The target is a lipocalin/cytosolic fatty-acid binding domain-containing protein from Campylobacterales.

Target sequence: MRLIIVLFFSLCIAYAKQTKTPLAVEYVNPINFSGLWYEIARTYNSFEKNCVAATVEYKLEKNNNYSVTNRCFEHEIDGKLIVYNGTVQALEKDNMAKIKSTYFWIFSKNYQIIYLDDYQTAVMGDKNMENVWIMNREPFLDEKKLKDILGMLENYMNIQEFIFTKQDKNGKYK

Starting minibinder: QIVDFSDPDDTPAEPKEKFRRGVDIIEQDFEEYKANGGSLDGVPPMSIEEFEELLQFLKRILAE

Co-folded model of the target and the binder:
Amino acid sequence: MRLIIVLFFSLCIAYAKQTKTPLAVEYVNPINFSGLWYEIARTYNSFEKNCVAATVEYKLEKNNNYSVTNRCFEHEIDGKLIVYNGTVQALEKDNMAKIKSTYFWIFSKNYQIIYLDDYQTAVMGDKNMENVWIMNREPFLDEKKLKDILGMLENYMNIQEFIFTKQDKNGKYK
Amino acid sequence: QIVDFSDPDDTPAEPKEKFRRGVDIIEQDFEEYKANGGSLDGVPPMSIEEFEELLQFLKRILAE
Repeated sequence: MRLIIVLFFSLCIAYAKQTKTPLAVEYVNPINFSGLWYEIARTYNSFEKNCVAATVEYKLEKNNNYSVTNRCFEHEIDGKLIVYNGTVQALEKDNMAKIKSTYFWIFSKNYQIIYLDDYQTAVMGDKNMENVWIMNREPFLDEKKLKDILGMLENYMNIQEFIFTKQDKNGKYK
Repeated sequence: QIVDFSDPDDTPAEPKEKFRRGVDIIEQDFEEYKANGGSLDGVPPMSIEEFEELLQFLKRILAE
């Protein structure tokens, strides 16, 4: 019994050391990941400072890149609609697990999908876990599933930094 | 998603300087875009007014 407890404790310590930077999921299909995603939560960034009902929409283009549209309402749902357009390219052929997003034709940053559940729920983050999004196909996420995702993310980031995005229950995005 | 353009290897001043240089390039593109009658290779189509609003927005972010 004591030996089993010691092995379990050592395994938890090993996991903590290995998981300071989470691994990307192995494969993200470009067709299946495309379409509209509601933002459930975000870490702070200047571009979303006053955003509510934020969404991202990926459209697969002929060159196998995405065109991407970010939308939100400023301060309140049905307030001023803010729209940003960009592009997304896979870093590995035909796999959107690791991507480069480009906005304003010159500003690029790499992101990775670190959680994906049947293309219904995803977590996207940068290398340092400074910029992280929880995204879902619906404008709400089951409380148990959210708790499980936050429990996983606690290994890599301070989850108190999340802003939980106000959404309309019927998915208002334009 | 649009976020900061820092690199972990940057000095504290480098991300802001990289962003400032990028905004300068976009401002130069804006002048050429206007001179071409509202188009420029490598720049997404938008109205002159939309481009100006974008540039003002980026300058506001830079000032923060």

All structures and effects on binding described here come from computational models, not from measurements.

The first variant combines Q1->M, F5->L and V43->L, and scores far below the starting design, which remains the reference. In that design, binder F5 rests against target F47 and F107, binder V43 lies against target W105, and Q1 has no stable partner. The variant cannot be placed reliably on the target, so its contacts are unknown and no single mutation can be blamed.

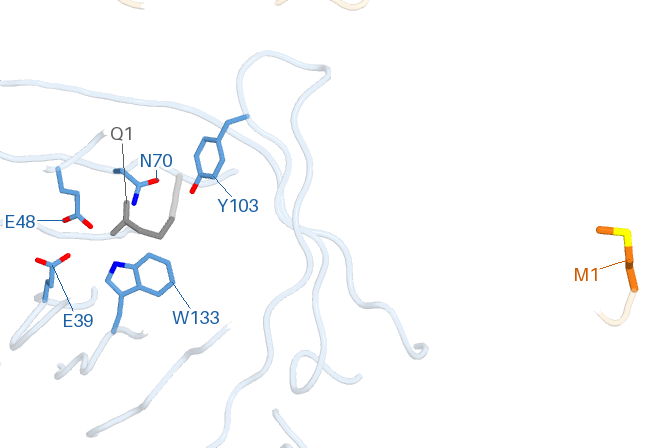
Q1->M is overlaid on the reference pose near target E48, Y103 and W133, with the old side chain gray, the new one orange and target residues blue. Here and below, any dashes link polar atoms that lie close in one sampled model; a bond that most other predictions lack is treated as absent in the text.

With F5->L, P8->Y and V43->W, the modelled interface deteriorates sharply. Binder P8 originally only grazes target N128, but proline also restricts a loop's shape. No dependable arrangement emerges, leaving a looser loop, the missing phenylalanine ring and crowding beside target W105 as possible causes.

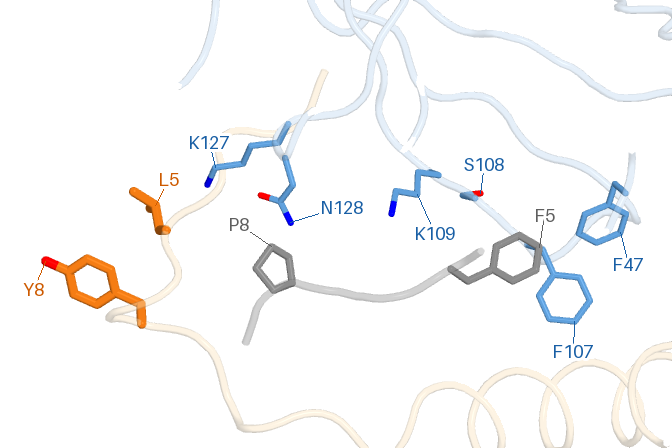
F5->L and P8->Y are laid onto the reference pose with target F47, F107 and N128.

Together, I2->F, V3->Y and G22->M are predicted to diminish binding greatly. In the reference, I2 has no lasting contact, V3 meets target N45, and G22 in the first helix brushes target I106 and F107. All three replacements add bulk, and methionine may not fit where glycine sits, but the variant's placement is too uncertain to tell.

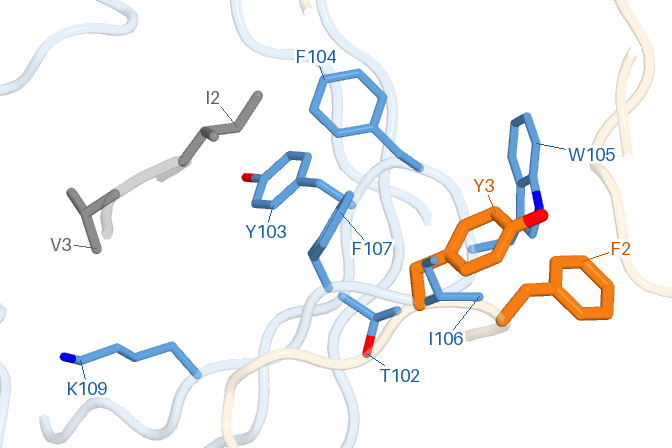
V3->Y and I2->F are superimposed on the reference pose beside target W105, I106 and F107.

F19->V alone scores below the reference. The phenylalanine, in the binder's first helix, presses against target F107, which the shorter valine hardly reaches. Elsewhere, binder D4 loses its backbone hydrogen bond to target K109, binder F5 leaves target F47, and binder R60 approaches the similarly positive target K80. The large ring may therefore help position other parts of the binder.

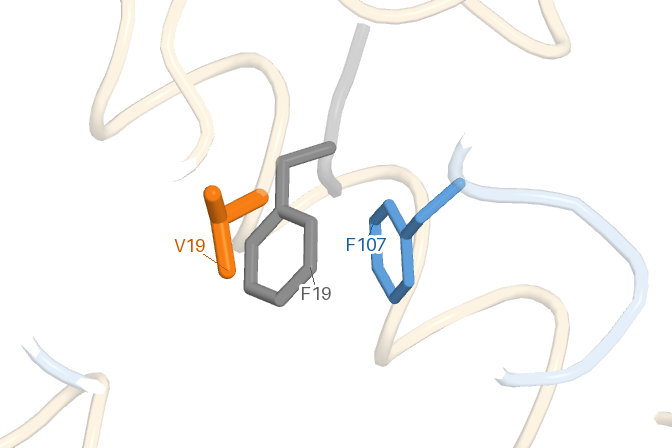
F19->V is shown with target F107.

A variant carrying V3->W, D4->E and I61->T is less likely to bind, by the model. Binder position 3 gives up target N45 for a glancing touch on I106 and F107. Position 4 trades its backbone hydrogen bond to target K109 for a salt bridge with K100 and contact with S108. Binder T61 still meets target S46, but binder F5 loses target F47. The new charge pair apparently does not offset the losses.

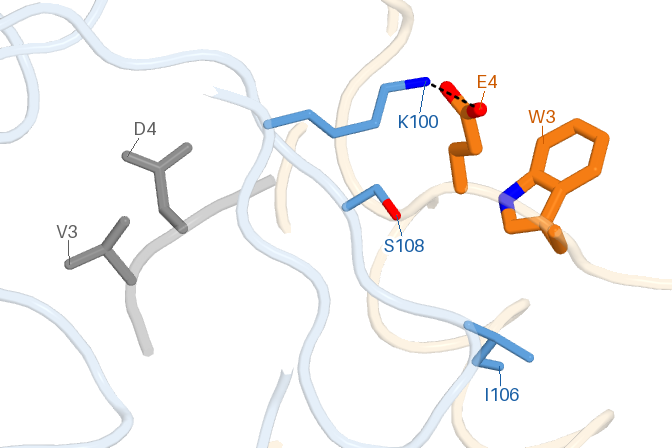
V3->W and D4->E appear with target K100, I106 and S108, the old binder laid onto the new pose.

The combination D4->E, F5->W and D29->W is predicted to be harmful. Binder D29's hydrogen bond to target W105 gives way to nonpolar contact with W105 and I106. Binder W5 keeps target F107 but not F47, and binder E4 only skims target K100 and I106, without the bond to K109. As the binder shifts, its E64 gains a salt bridge to target K49 and its V3 leaves target N45. Larger rings evidently do not guarantee a better fit.

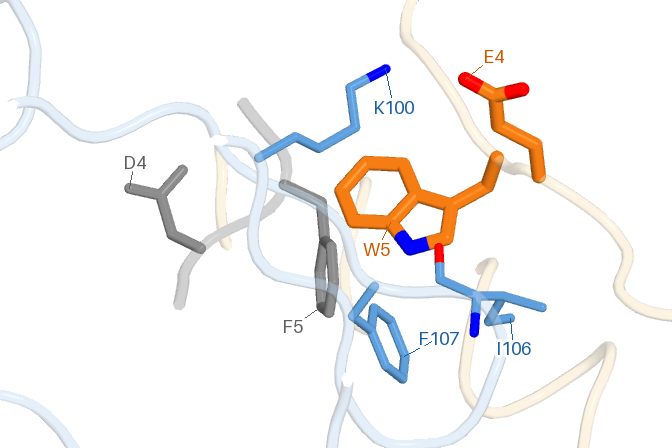
F5->W and D4->E are drawn with target K100, I106 and F107, the old binder overlaid on the new pose.

F5->H is predicted to diminish binding. Where phenylalanine touches target F47 and F107, histidine finds no consistent partner, and neighbouring binder D4 loses its bond to target K109. This single mutation suggests that a smaller, more polar ring suits the hydrophobic patch poorly.

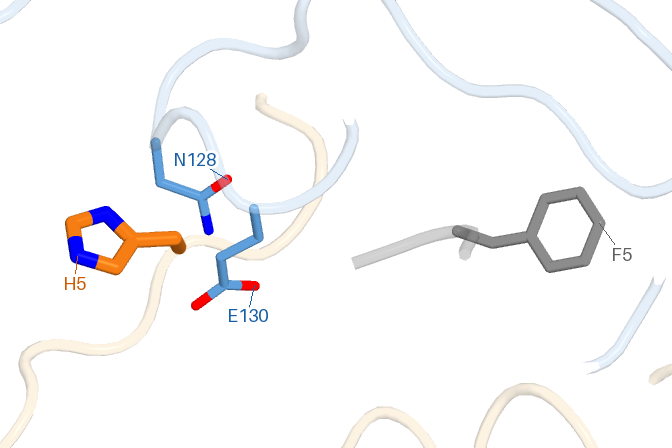
F5->H is shown with target N128 and E130, the old binder superimposed on the new pose.

I26->W scores far below the reference. From the binder's first helix, isoleucine nestles against target W105, I106 and F107. With tryptophan, the model settles on no convincing complex, plausibly because the broad indole ring cannot fit that space.

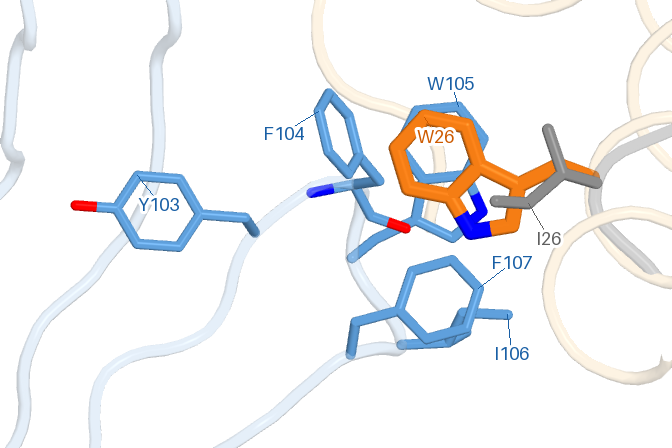
I26->W is laid onto the reference pose beside target residues Y103 through F107.

Q1->N, F5->Q and V43->S make binding much less likely, by the model. Q1 has no regular contact to lose, whereas the other two mutations put polar groups where the binder covers target F47, F107 and W105. Losing that hydrophobic cover is a reasonable explanation, though there is no trustworthy pose to confirm it.

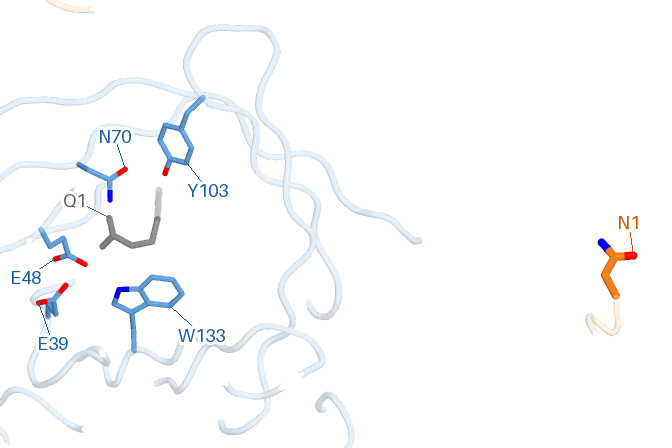
Q1->N is overlaid on the reference pose with target E39, E48, N70, Y103 and W133.

With G42->K, the modelled interface improves greatly, and this variant becomes the reference. The loop glycine only brushes target W105, while lysine lies against it, as its long hydrocarbon stem allows. The binder also shifts: its I2 meets target I106, and its V3 forms a backbone-to-backbone hydrogen bond with I106 and contacts target F107. Binder V3, D4 and F5 release target N45, K109 and F47, respectively. The gain may owe as much to this rearrangement as to lysine's own contact.

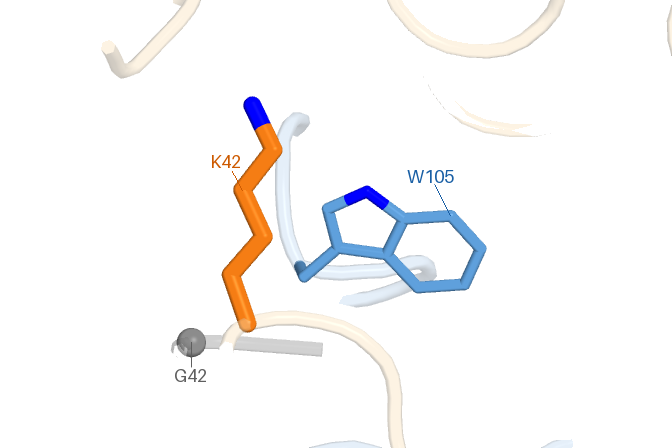
G42->K is shown beside target W105.

On this new background, F19->L is predicted to be very harmful. Binder F19 now touches both target F47 and F107, and the leucine variant has no well-defined placement. Since valine also scores lower here, hydrophobicity alone seems insufficient, and the ring's reach or flat shape probably matters.

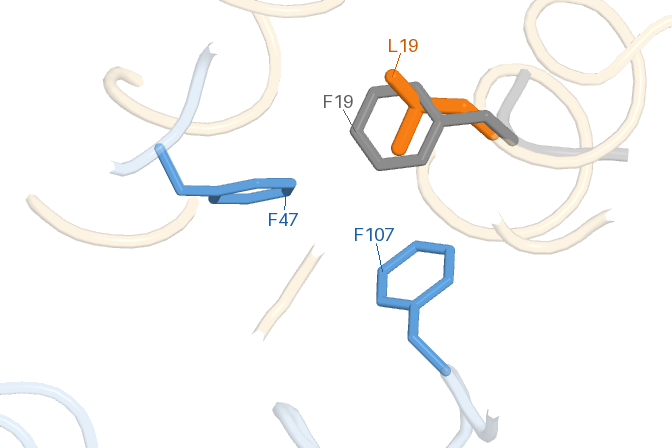
F19->L appears with target F47 and F107.

I2->T, E32->Q and K42->G together are predicted to boost binding, and all three are carried into the new reference. Binder position 2 goes from close contact with target I106 to grazing W105 and I106. Position 32 has no stable partner before or after, and the restored G42 scarcely reaches target W105. These contacts do not explain the gain, but lysine 42 is evidently dispensable alongside the other two mutations.

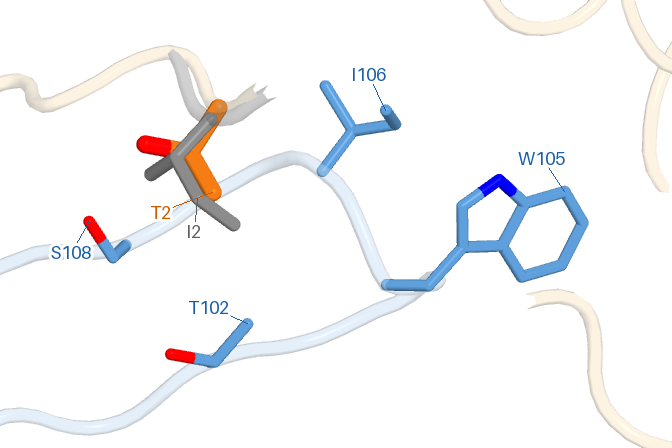
I2->T is drawn with target T102, W105, I106 and S108.

P15->K is predicted to be harmless, scoring about level with the reference, and is not kept. Proline has no steady partner, whereas lysine forms a salt bridge with target E130. Binder T2 gains contact with target I106, and binder D4 and P8 gain hydrogen bonds to target S108 and N128, but binder V3 loses target F107. The added polar contacts may bring little because water competes for them.

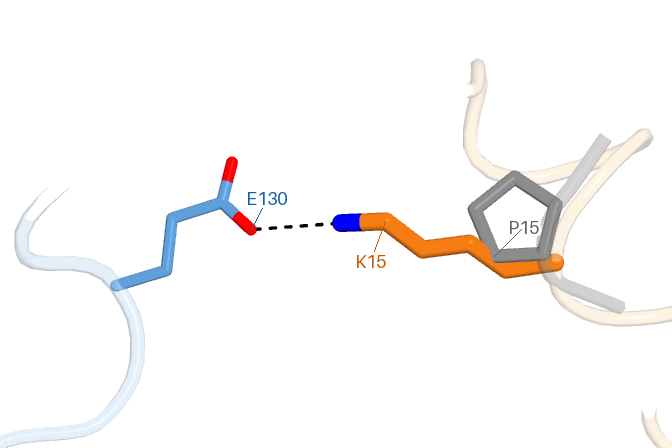
P15->K is shown with target E130.

Under Q1->N, P44->L and E64->Y, the modelled interface deteriorates severely. In the reference, binder Q1 skims target I106, binder P44 sits against target W105, and binder E64 makes a hydrogen bond to target S46 and a salt bridge to K49. Tyrosine lacks that negative charge and leucine lacks proline's rigidity. Either could matter, but the variant yields no reliable pose to inspect.

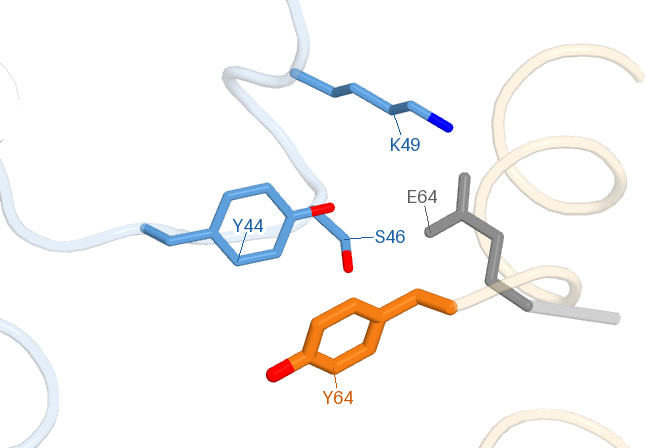
E64->Y appears beside target Y44, S46 and K49.

M46->Q, F51->A and L54->I leave the design far less likely to bind, by the model. Binder M46 in the loop and F51 and L54 in the second helix all touch target W105, with L54 also reaching target F104. Adding polarity, removing a ring and changing branching probably dismantles this pocket, although the variant's own contacts cannot be established.

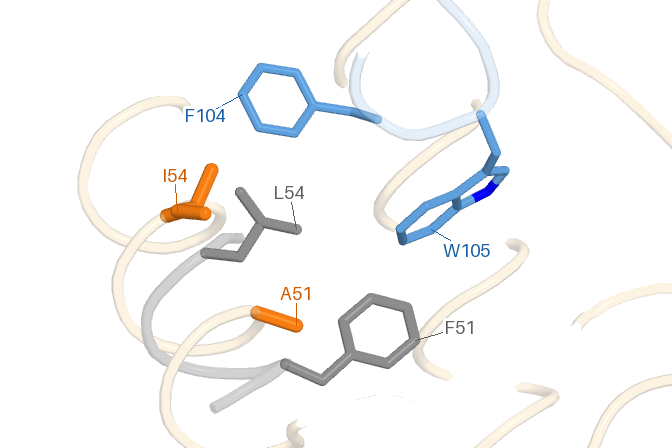
L54->I and F51->A are laid onto the reference pose with target F104 and W105.

V43->P scores far below the reference. Both valine and proline lie against target W105, so the contacts do not account for the drop. Proline may constrain the binder's loop unfavorably.

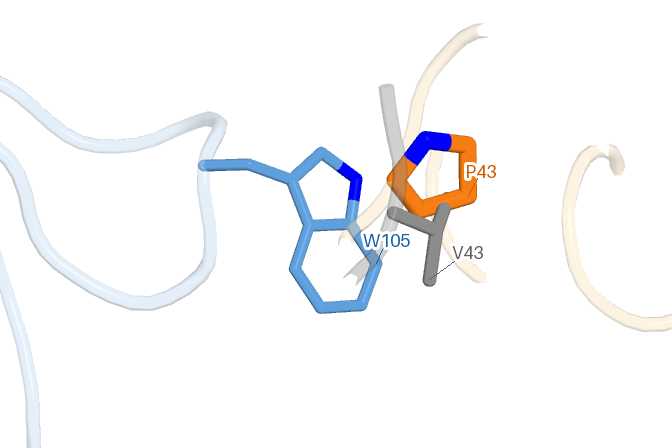
V43->P is shown next to target W105.

The best design overall comes from the I2->T, E32->Q and K42->G variant. It scores far above the start, yet differs from it only by I2->T and E32->Q, neither of which is tested alone.

Final sequence: QTVDFSDPDDTPAEPKEKFRRGVDIIEQDFEQYKANGGSLDGVPPMSIEEFEELLQFLKRILAE

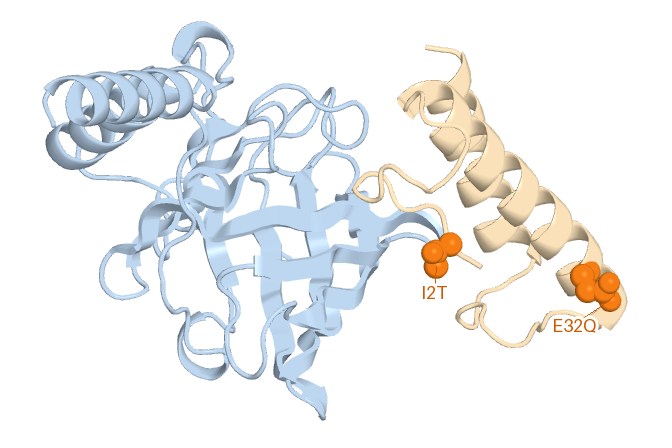
The whole final complex shows the target in pale blue and the binder in pale orange, with the changed side chains T2 and Q32 as orange spheres.

The predictions favor a binder that wraps the target's hydrophobic stretch from F104 to F107, together with F47. Target W105 is surrounded by the binder's nonpolar I26, V43, P44, M46, F51 and L54, with D29 supplying a hydrogen bond. Phenylalanine is preferred at binder positions 5 and 19, against target F107. Binder I25 covers target I106, while binder F57, L58 and I61 extend the nonpolar face over target F47, Y84 and F104.

At the edges, the best model pairs the backbone of binder V3 and F5 with that of target I106 and S108, and bonds binder S6 to the backbone of target N110. The binder's acidic D4 and E64 face target K100 and K49, though their separate contributions are untested. The predictions argue against a polar residue at 5, smaller aliphatic side chains at 19, tryptophan at 26 and proline at 43, and they favor preserving the close hydrophobic fit over simply adding salt bridges.